A tyrosine, set beside a proline on a helix and accompanied by several arginines, marked the binding site on gamma-glutamylcyclotransferase from a Gammaproteobacteria bacterium. A 94-residue minibinder was varied against it. All structures and binding effects were computational predictions, with nothing measured experimentally.

Target sequence: MVSFYFAYGSNMNPARVSERGMQFDAVQGGRLEGFRLVFDKASKAHPDIGHANLTYDPAAAAEGVVYRLTSASEITRMDPYENAPVNYSREVVTVAGVHCWTYFANPAVRFAGLKPSRSYLNHLLAGREYLTPEYYRMLCAVECVEGR

Starting binder: MSEQKKFAIKLYKAFGIEADEEMINILERILSLDEKFFKELKELFELVKKNPKLFEKVKKKIKEEAEERIEEGDAVGILKGTLKRLVELAKANQ

In silico complex, binder last:
């Protein structure tokens, strides 16, 4: 039974998770070894904009936010926001010593050369208190799509 | 067609949001998973429809908040947040 959720994208903003109706009672930082943050999931509405995804990279780690969900079924409330299983697939990873749900973009919606919008990246930055200073600085340096 | 899907189509059309099948299905899933919210949203929609001045204010506000940010899941989030906020203002007017 998995009752934790690891967010490395816009759901690093706890207010966004709450607004999406997913109930949680604890929040902490976490680190997933062997993956690197990329922005290669194409937005349908704005195809030049990339949303967060993780790509395998044995020398890297992705930081994010771990939510303790109030029940094992709470994760299904996030599935429509991720358009799972079409855009993202839900998988189990180990973060912060616990098994967590997380989302990986499916190959059909991944494209090179995309950048996030400023408003999208700001959701990741809202998780600042859960990140190492080095990771936060890396996020602040991420290039965004011009005029967005 | 489910009750949620019929409502999703009606809601998008009423507020001038061009929605493809994917956007409609996403809202349908959300409404199906949160029946309390579905009931509240129906009541809010009917309240707004009965007040043309409020309806136009809501429509304008949704368009403004969504104009630079409509994405598959974000459009639904903006719609939920905007409707909740503006209906609270309308209730204060009662």
């Amino acid at each position: 039974m998995v009752s934790f959720y690891f967010a490395y994208g816009s759901n690093m903003n706890p207010a966004r998770v709450s607004e999406r109706g997913m109930q949680f009672d604890a929040v902490q930082g976490g680190r997933l070894e062997g993956f690197r943050l990329v922005f290669d999931k194409a937005s349908k509405a704005h195809p030049d904009i990339g949303h967060a995804n993780l790509t395998y990279d044995p020398a890297a780690a992705a930081e994010g936010v771990v939510y303790r969900l109030t029940s094992a079924s709470e994760i299904t409330r996030m599935d429509p926001y991720e358009n799972a299983p079409v855009n993202y697939s839900r998988e189990v990873v180990t973060v912060a010593g616990v098994h967590c749900w997380t989302y990986f973009a499916n190959p059909a919606v991944r494209f090179a050369g995309l950048k996030p919008s400023r408003s999208y990246l700001n959701h990741l930055l809202a998780g600042r208190e859960y990140l190492t200073p080095e990771y936060y600085r890396m996020l602040c340096a991420v290039e965004c799509v011009e005029g967005r | 067609m489910s009750e949620q899907k019929k409502f999703a189509i009606k809601l998008y059309k009423a507020f001038g949001i061009e929605a493809d099948e994917e956007m409609i299905n996403i809202l349908e899933r959300i409404l199906s998973l949160d029946e309390k919210f579905f009931k509240e949203l129906k009541e809010l929609f009917e309240l707004v429809k009965k007040n043309p001045k409020l309806f136009e204010k809501v429509k304008k506000k949704i368009k403004e908040e969504a104009e630079e940010r409509i994405e598959e899941g974000d459009a639904v989030g903006i719609l939920k947040g905007t409707l909740k906020r503006l209906v609270e203002l309308a209730k204060a007017n009662q």

Target residues are labelled as such; all others belong to the binder. Along binder helix 2, I26, R29, I30 and L33 covered target P80, Y81 and N83, while E22 and loop residue D20 formed salt bridges with target K44. On helix 4, E71 hydrogen-bonded to target H51 and E72 paired with target K41. In the following loop, D74 bridged target R16 and R20. This was the first working design, the best so far, from which mutants were made and against which they were judged.

## Mutant 1

Under D20P + E22M + E71R, predicted binding was worse. Both acids paired with target K44 were removed, and the partner of target H51 became positive. Poorer charge matching was a plausible cause, although the mutant could not be placed reliably.

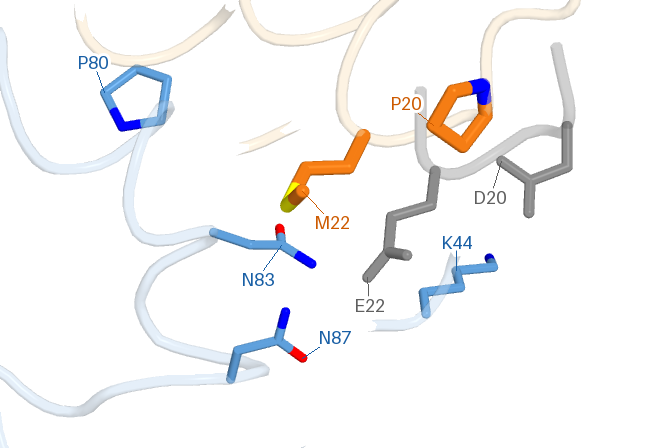
E22M and D20P are overlaid on the earlier pose near target K44 and N83, with old side chains gray, new ones orange and target residues blue. Dashes in these pictures mark polar contacts in a single prediction; some don't hold up in repeat predictions, and the text doesn't count them.

## Mutant 2

The E22D + E71I + G73H variant was predicted to be detrimental. No dependable pose emerged. Aspartate may have been too short to reach target K44 and N83, isoleucine could not hydrogen-bond to target H51, and histidine added bulk where glycine had grazed target R20 and Y81.

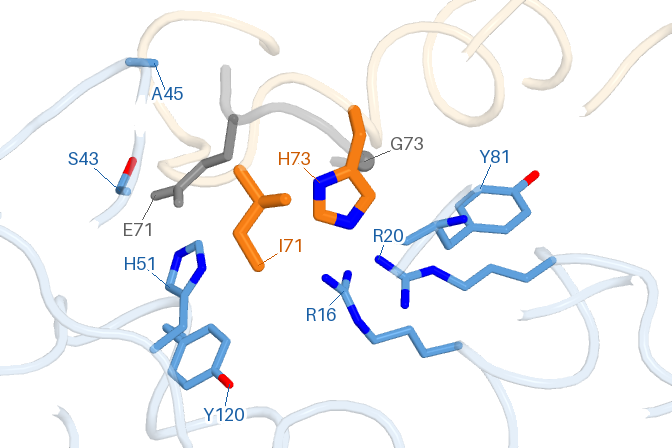
E71I and G73H are overlaid on the earlier pose near target R20, H51 and Y81.

## Mutant 3

The computed outcome of R29K + E71Y + D74E was a loss of binding. Positions 29 and 74 kept their charges but changed reach, beside target P80 and target R16 and R20 respectively, while a ring replaced the acid at target H51. With the pose uncertain, none could be singled out.

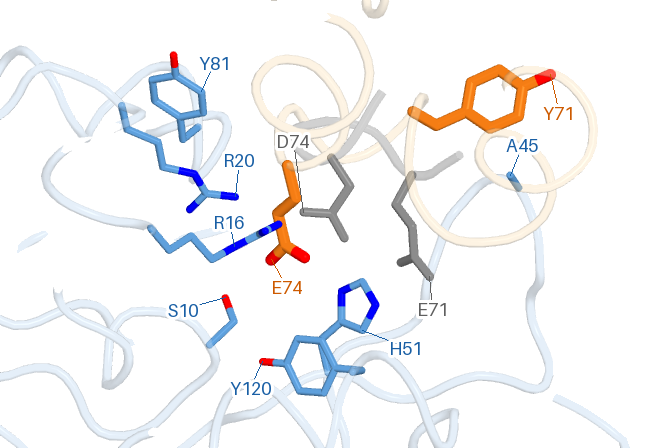
E71Y and D74E are shown with target R16, R20 and H51.

## Mutant 4

Under D20P + R69H + V76T, modelled binding declined. R69 and V76 had only brushed the target, so removing the D20 salt bridge to target K44, or stiffening that loop with proline, may have mattered more. No reliable pose confirmed this.

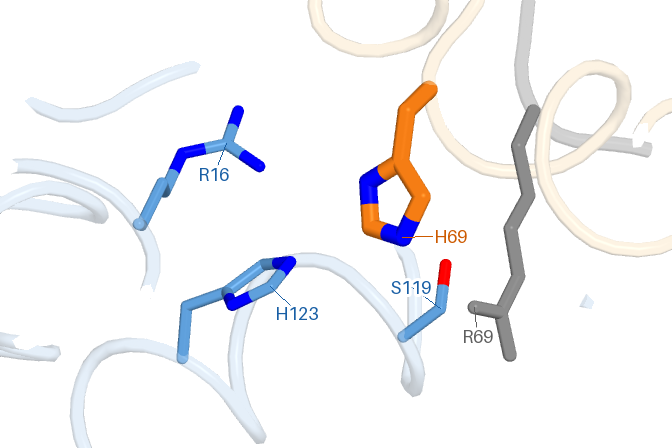
R69H is shown with target R16, S119 and H123.

## Mutant 5

For D20W + I70F + V76F, the computed verdict was detrimental. Aromatic rings replaced an acid paired with target K44 and smaller side chains skimming target A45, H46 and Y81. They may have been too bulky, but their placement was unresolved.

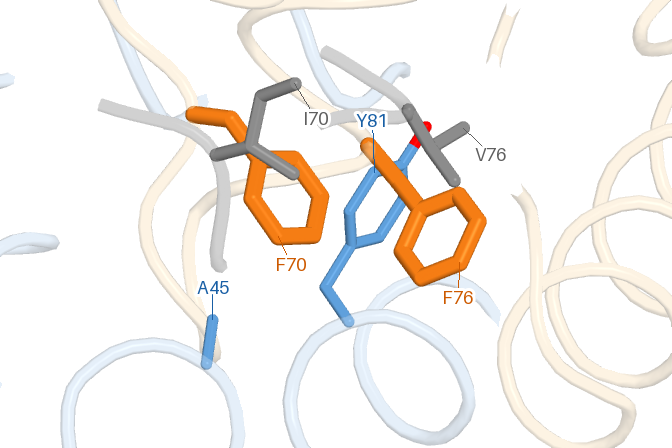
I70F and V76F are shown with target A45 and Y81.

## Mutant 6

The predicted outcome of I26N + R29Y + V76W was weaker binding. I26 had rested against target N83, and R29 had lain on target P80 while bonding to the backbone of target A84. Disturbing this fit might explain why no convincing pose appeared.

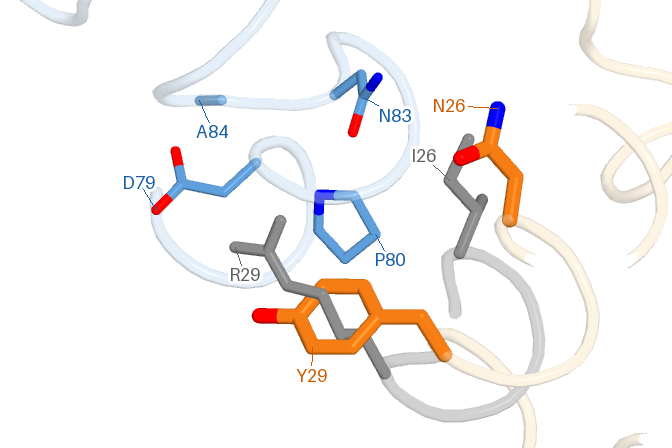
R29Y and I26N are shown with target P80, N83 and A84.

## Mutant 7

Under E22N + R29K + E72I, binding was expected to be worse. The acids serving target K44 and K41 were both neutralized, which probably reduced attraction to these lysines, although the new contacts could not be established.

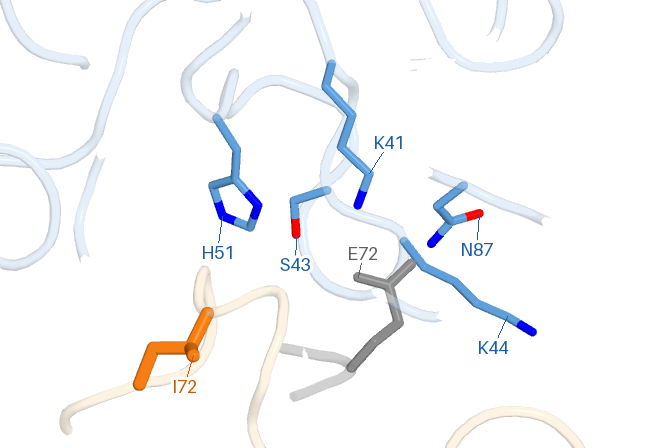
E72I is overlaid on the earlier pose near target K41 and K44.

## Mutant 8

The E22Y + D74E + G77M variant was computed to be detrimental. Tyrosine could not keep the salt bridge to target K44, the acid facing target R16 and R20 grew longer, and methionine replaced a loop glycine with no lasting contact. The pose was uncertain, and the starting binder remained the working design.

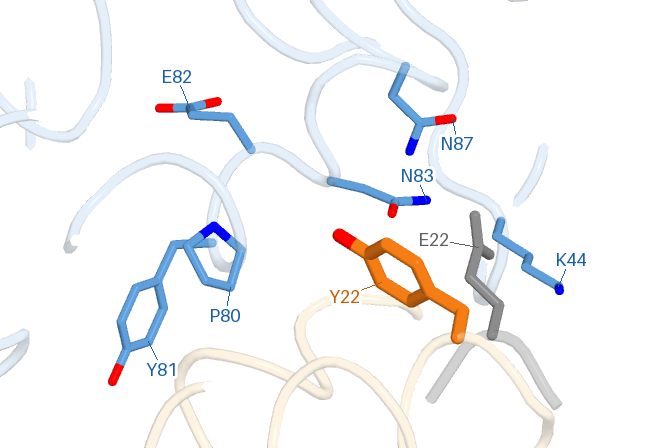
E22Y is overlaid on the earlier pose near target K44 and N83.

## Mutant 9

The predicted outcome of R29Q + A75P + K80E was a gain in binding. Q29 stayed against target P80 but gave up the bond to target A84. P75 lay against target Y81, where alanine had made no steady contact; proline rings often fit aromatic faces well. Whereas K80 had only grazed target E19, E80 bonded to it backbone to backbone and touched target G21.

The binder also shifted. D34 paired with target R77 and E71 bonded to target H46, while E72 let go of target K41. No single substitution could be credited, and all three entered the working design.

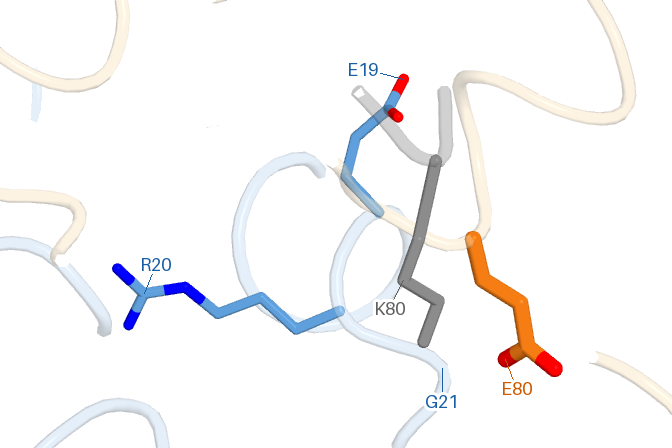
K80E is shown near target E19, R20 and G21, with the old binder overlaid on the new pose.

## Mutant 10

Under Q29F + E80V + G81I, predicted binding was far worse. Q29 had met target P80, and the backbones of E80 and G81 had held target E19. Branched side chains, especially in place of glycine, may have blocked that close approach; no trustworthy pose was found.

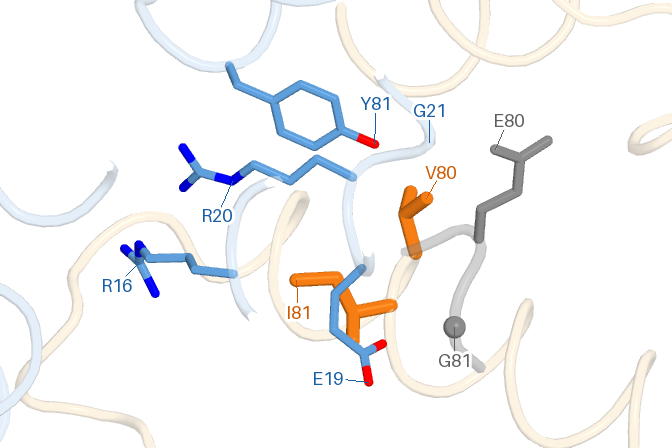
E80V and G81I are overlaid on the earlier pose near target E19 and G21.

## Mutant 11

For Q29D + E72L + L79Q, the predicted verdict was detrimental. In the working design, E72 paired with target R16 and bonded to target H123, while L79 covered target E19 and Y81. The mutant sat differently, with D29 at target M1, L72 at target Y56 and P58, and Q79 at target E91 and V92. This suggested that its hold on the original site had weakened.

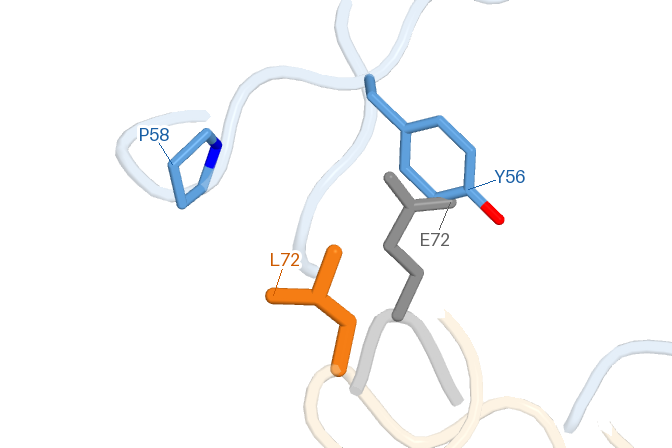
E72L is shown near target Y56 and P58, with the old binder overlaid on the new pose.

## Mutant 12

The computed outcome of L33F + E72R + I78V was a large loss of binding. The mutant had no settled pose. Reversing the charge beside target R16 probably turned attraction into repulsion, though the larger residue at target P80 or the smaller one near target Y81 could have contributed.

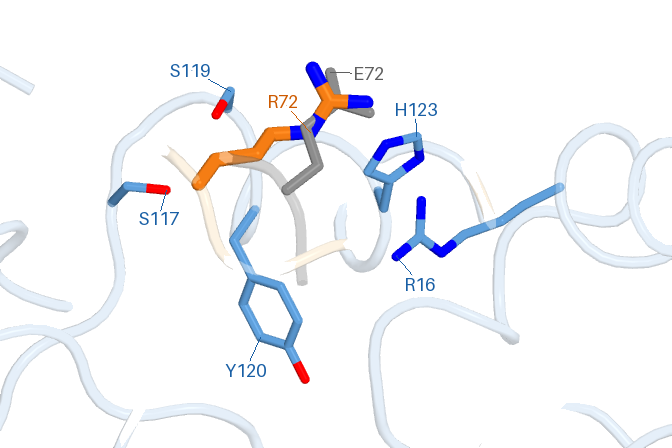
E72R is overlaid on the earlier pose near target R16, S119 and H123.

## Mutant 13

Under I70M + L79T + T82D, predicted binding was far better. T79 kept leucine's packing against target E19 and Y81 and added a hydrogen bond to that glutamate, as suits a side chain with both a methyl and a hydroxyl. I70 had merely brushed target A45, whereas M70 bonded through its backbone to target H46. D82 replaced a light touch on target E19 with a nearby like charge, which did not explain a gain.

Elsewhere, E22 reached target N87, L33 met target R77 and the G73 backbone bonded to target S43, while the salt bridges to target K44 disappeared. All three substitutions were carried forward, their separate effects unknown.

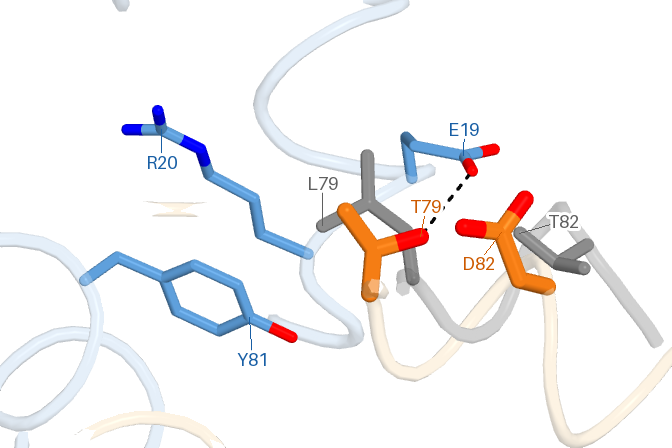
L79T and T82D are shown with target E19, R20 and Y81.

## Mutant 14

The I26K + D74Y + D82A variant was predicted to be strongly detrimental. Alanine removed the like charge near target E19, but tyrosine removed the acid bridging target R16 and R20, and lysine replaced the nonpolar contact with target N83. Losing the arginines' partner seemed the likeliest cause, though no firm pose showed it.

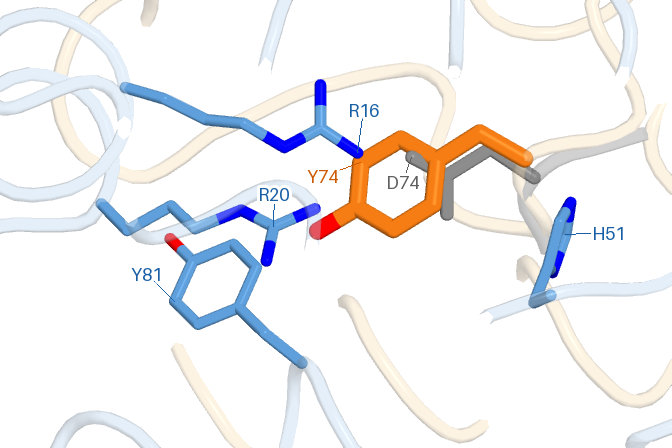
D74Y is overlaid on the earlier pose near target R16 and R20.

## Mutant 15

The modelled outcome of I26S + I30A + P75Q was a large loss of binding. S26 no longer lay against target N83, and A30 kept target P80 but lost target Y81. Q75 hydrogen-bonded to the backbone of target Y81 and to target N87, which proline had only skimmed. These bonds apparently could not repay the lost packing.

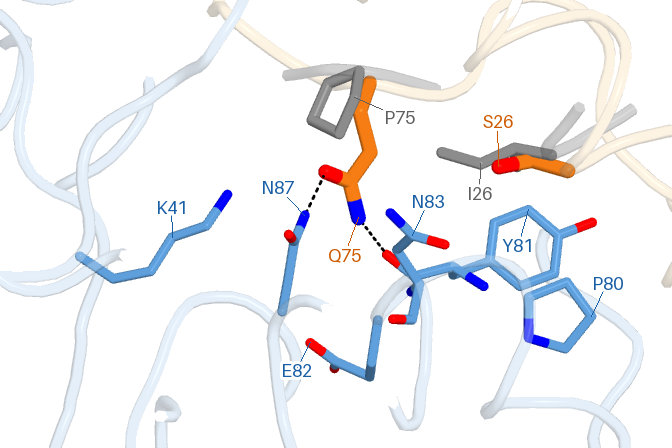
P75Q and I26S are shown with target P80, Y81, N83 and N87.

## Mutant 16

For L33I + M70G + D82A, the computed verdict was strongly detrimental. I33 kept target R77 but lost target P80, G70 dropped the bond to target H46, and I26 left target N83. Glycine may have loosened helix 4. Removing the like charge near target E19 again failed to rescue a mutant.

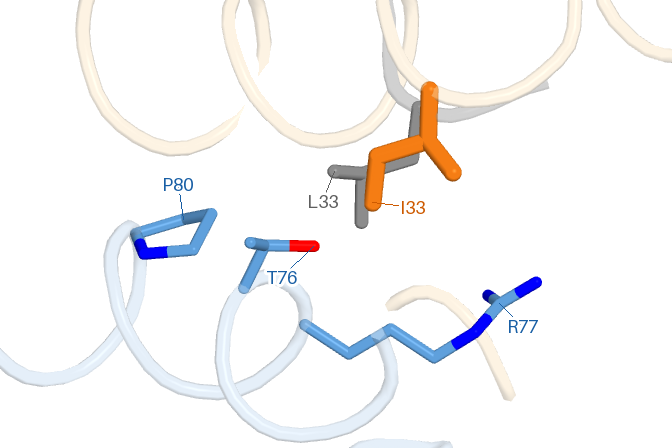
L33I is shown with target T76, R77 and P80.

The best design overall was mutant 13, carrying R29Q + I70M + A75P + L79T + K80E + T82D. It was predicted to bind far better than the start, with a confidently modelled interface.

Final binder: MSEQKKFAIKLYKAFGIEADEEMINILEQILSLDEKFFKELKELFELVKKNPKLFEKVKKKIKEEAEERMEEGDPVGITEGDLKRLVELAKANQ

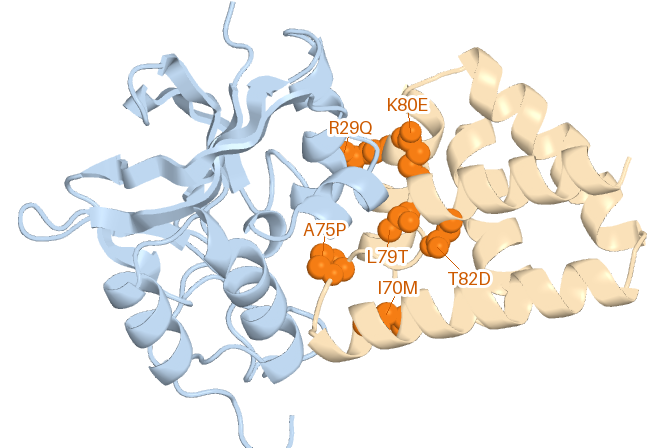
The whole final complex is shown with the target pale blue, the binder pale orange and side chains that differ from the start as orange spheres.

Because substitutions came in groups, each positional preference remained an inference. The predictions favored acids at binder positions 72 and 74, with E72 facing target R16, S119 and H123, and D74 bridging target R16 and R20. They favored the aliphatic I26, I30 and L33 across target N83, Y81, P80 and R77. Around target E19, they favored a small hydrogen-bonding side chain at position 79 and glycine at 81, with R69 and R85 supplying salt bridges. They argued against removing or reversing the central acids, shrinking the packing face of helix 2, putting glycine at position 70, and adding bulk at G73 or G81, where the backbone itself met the target.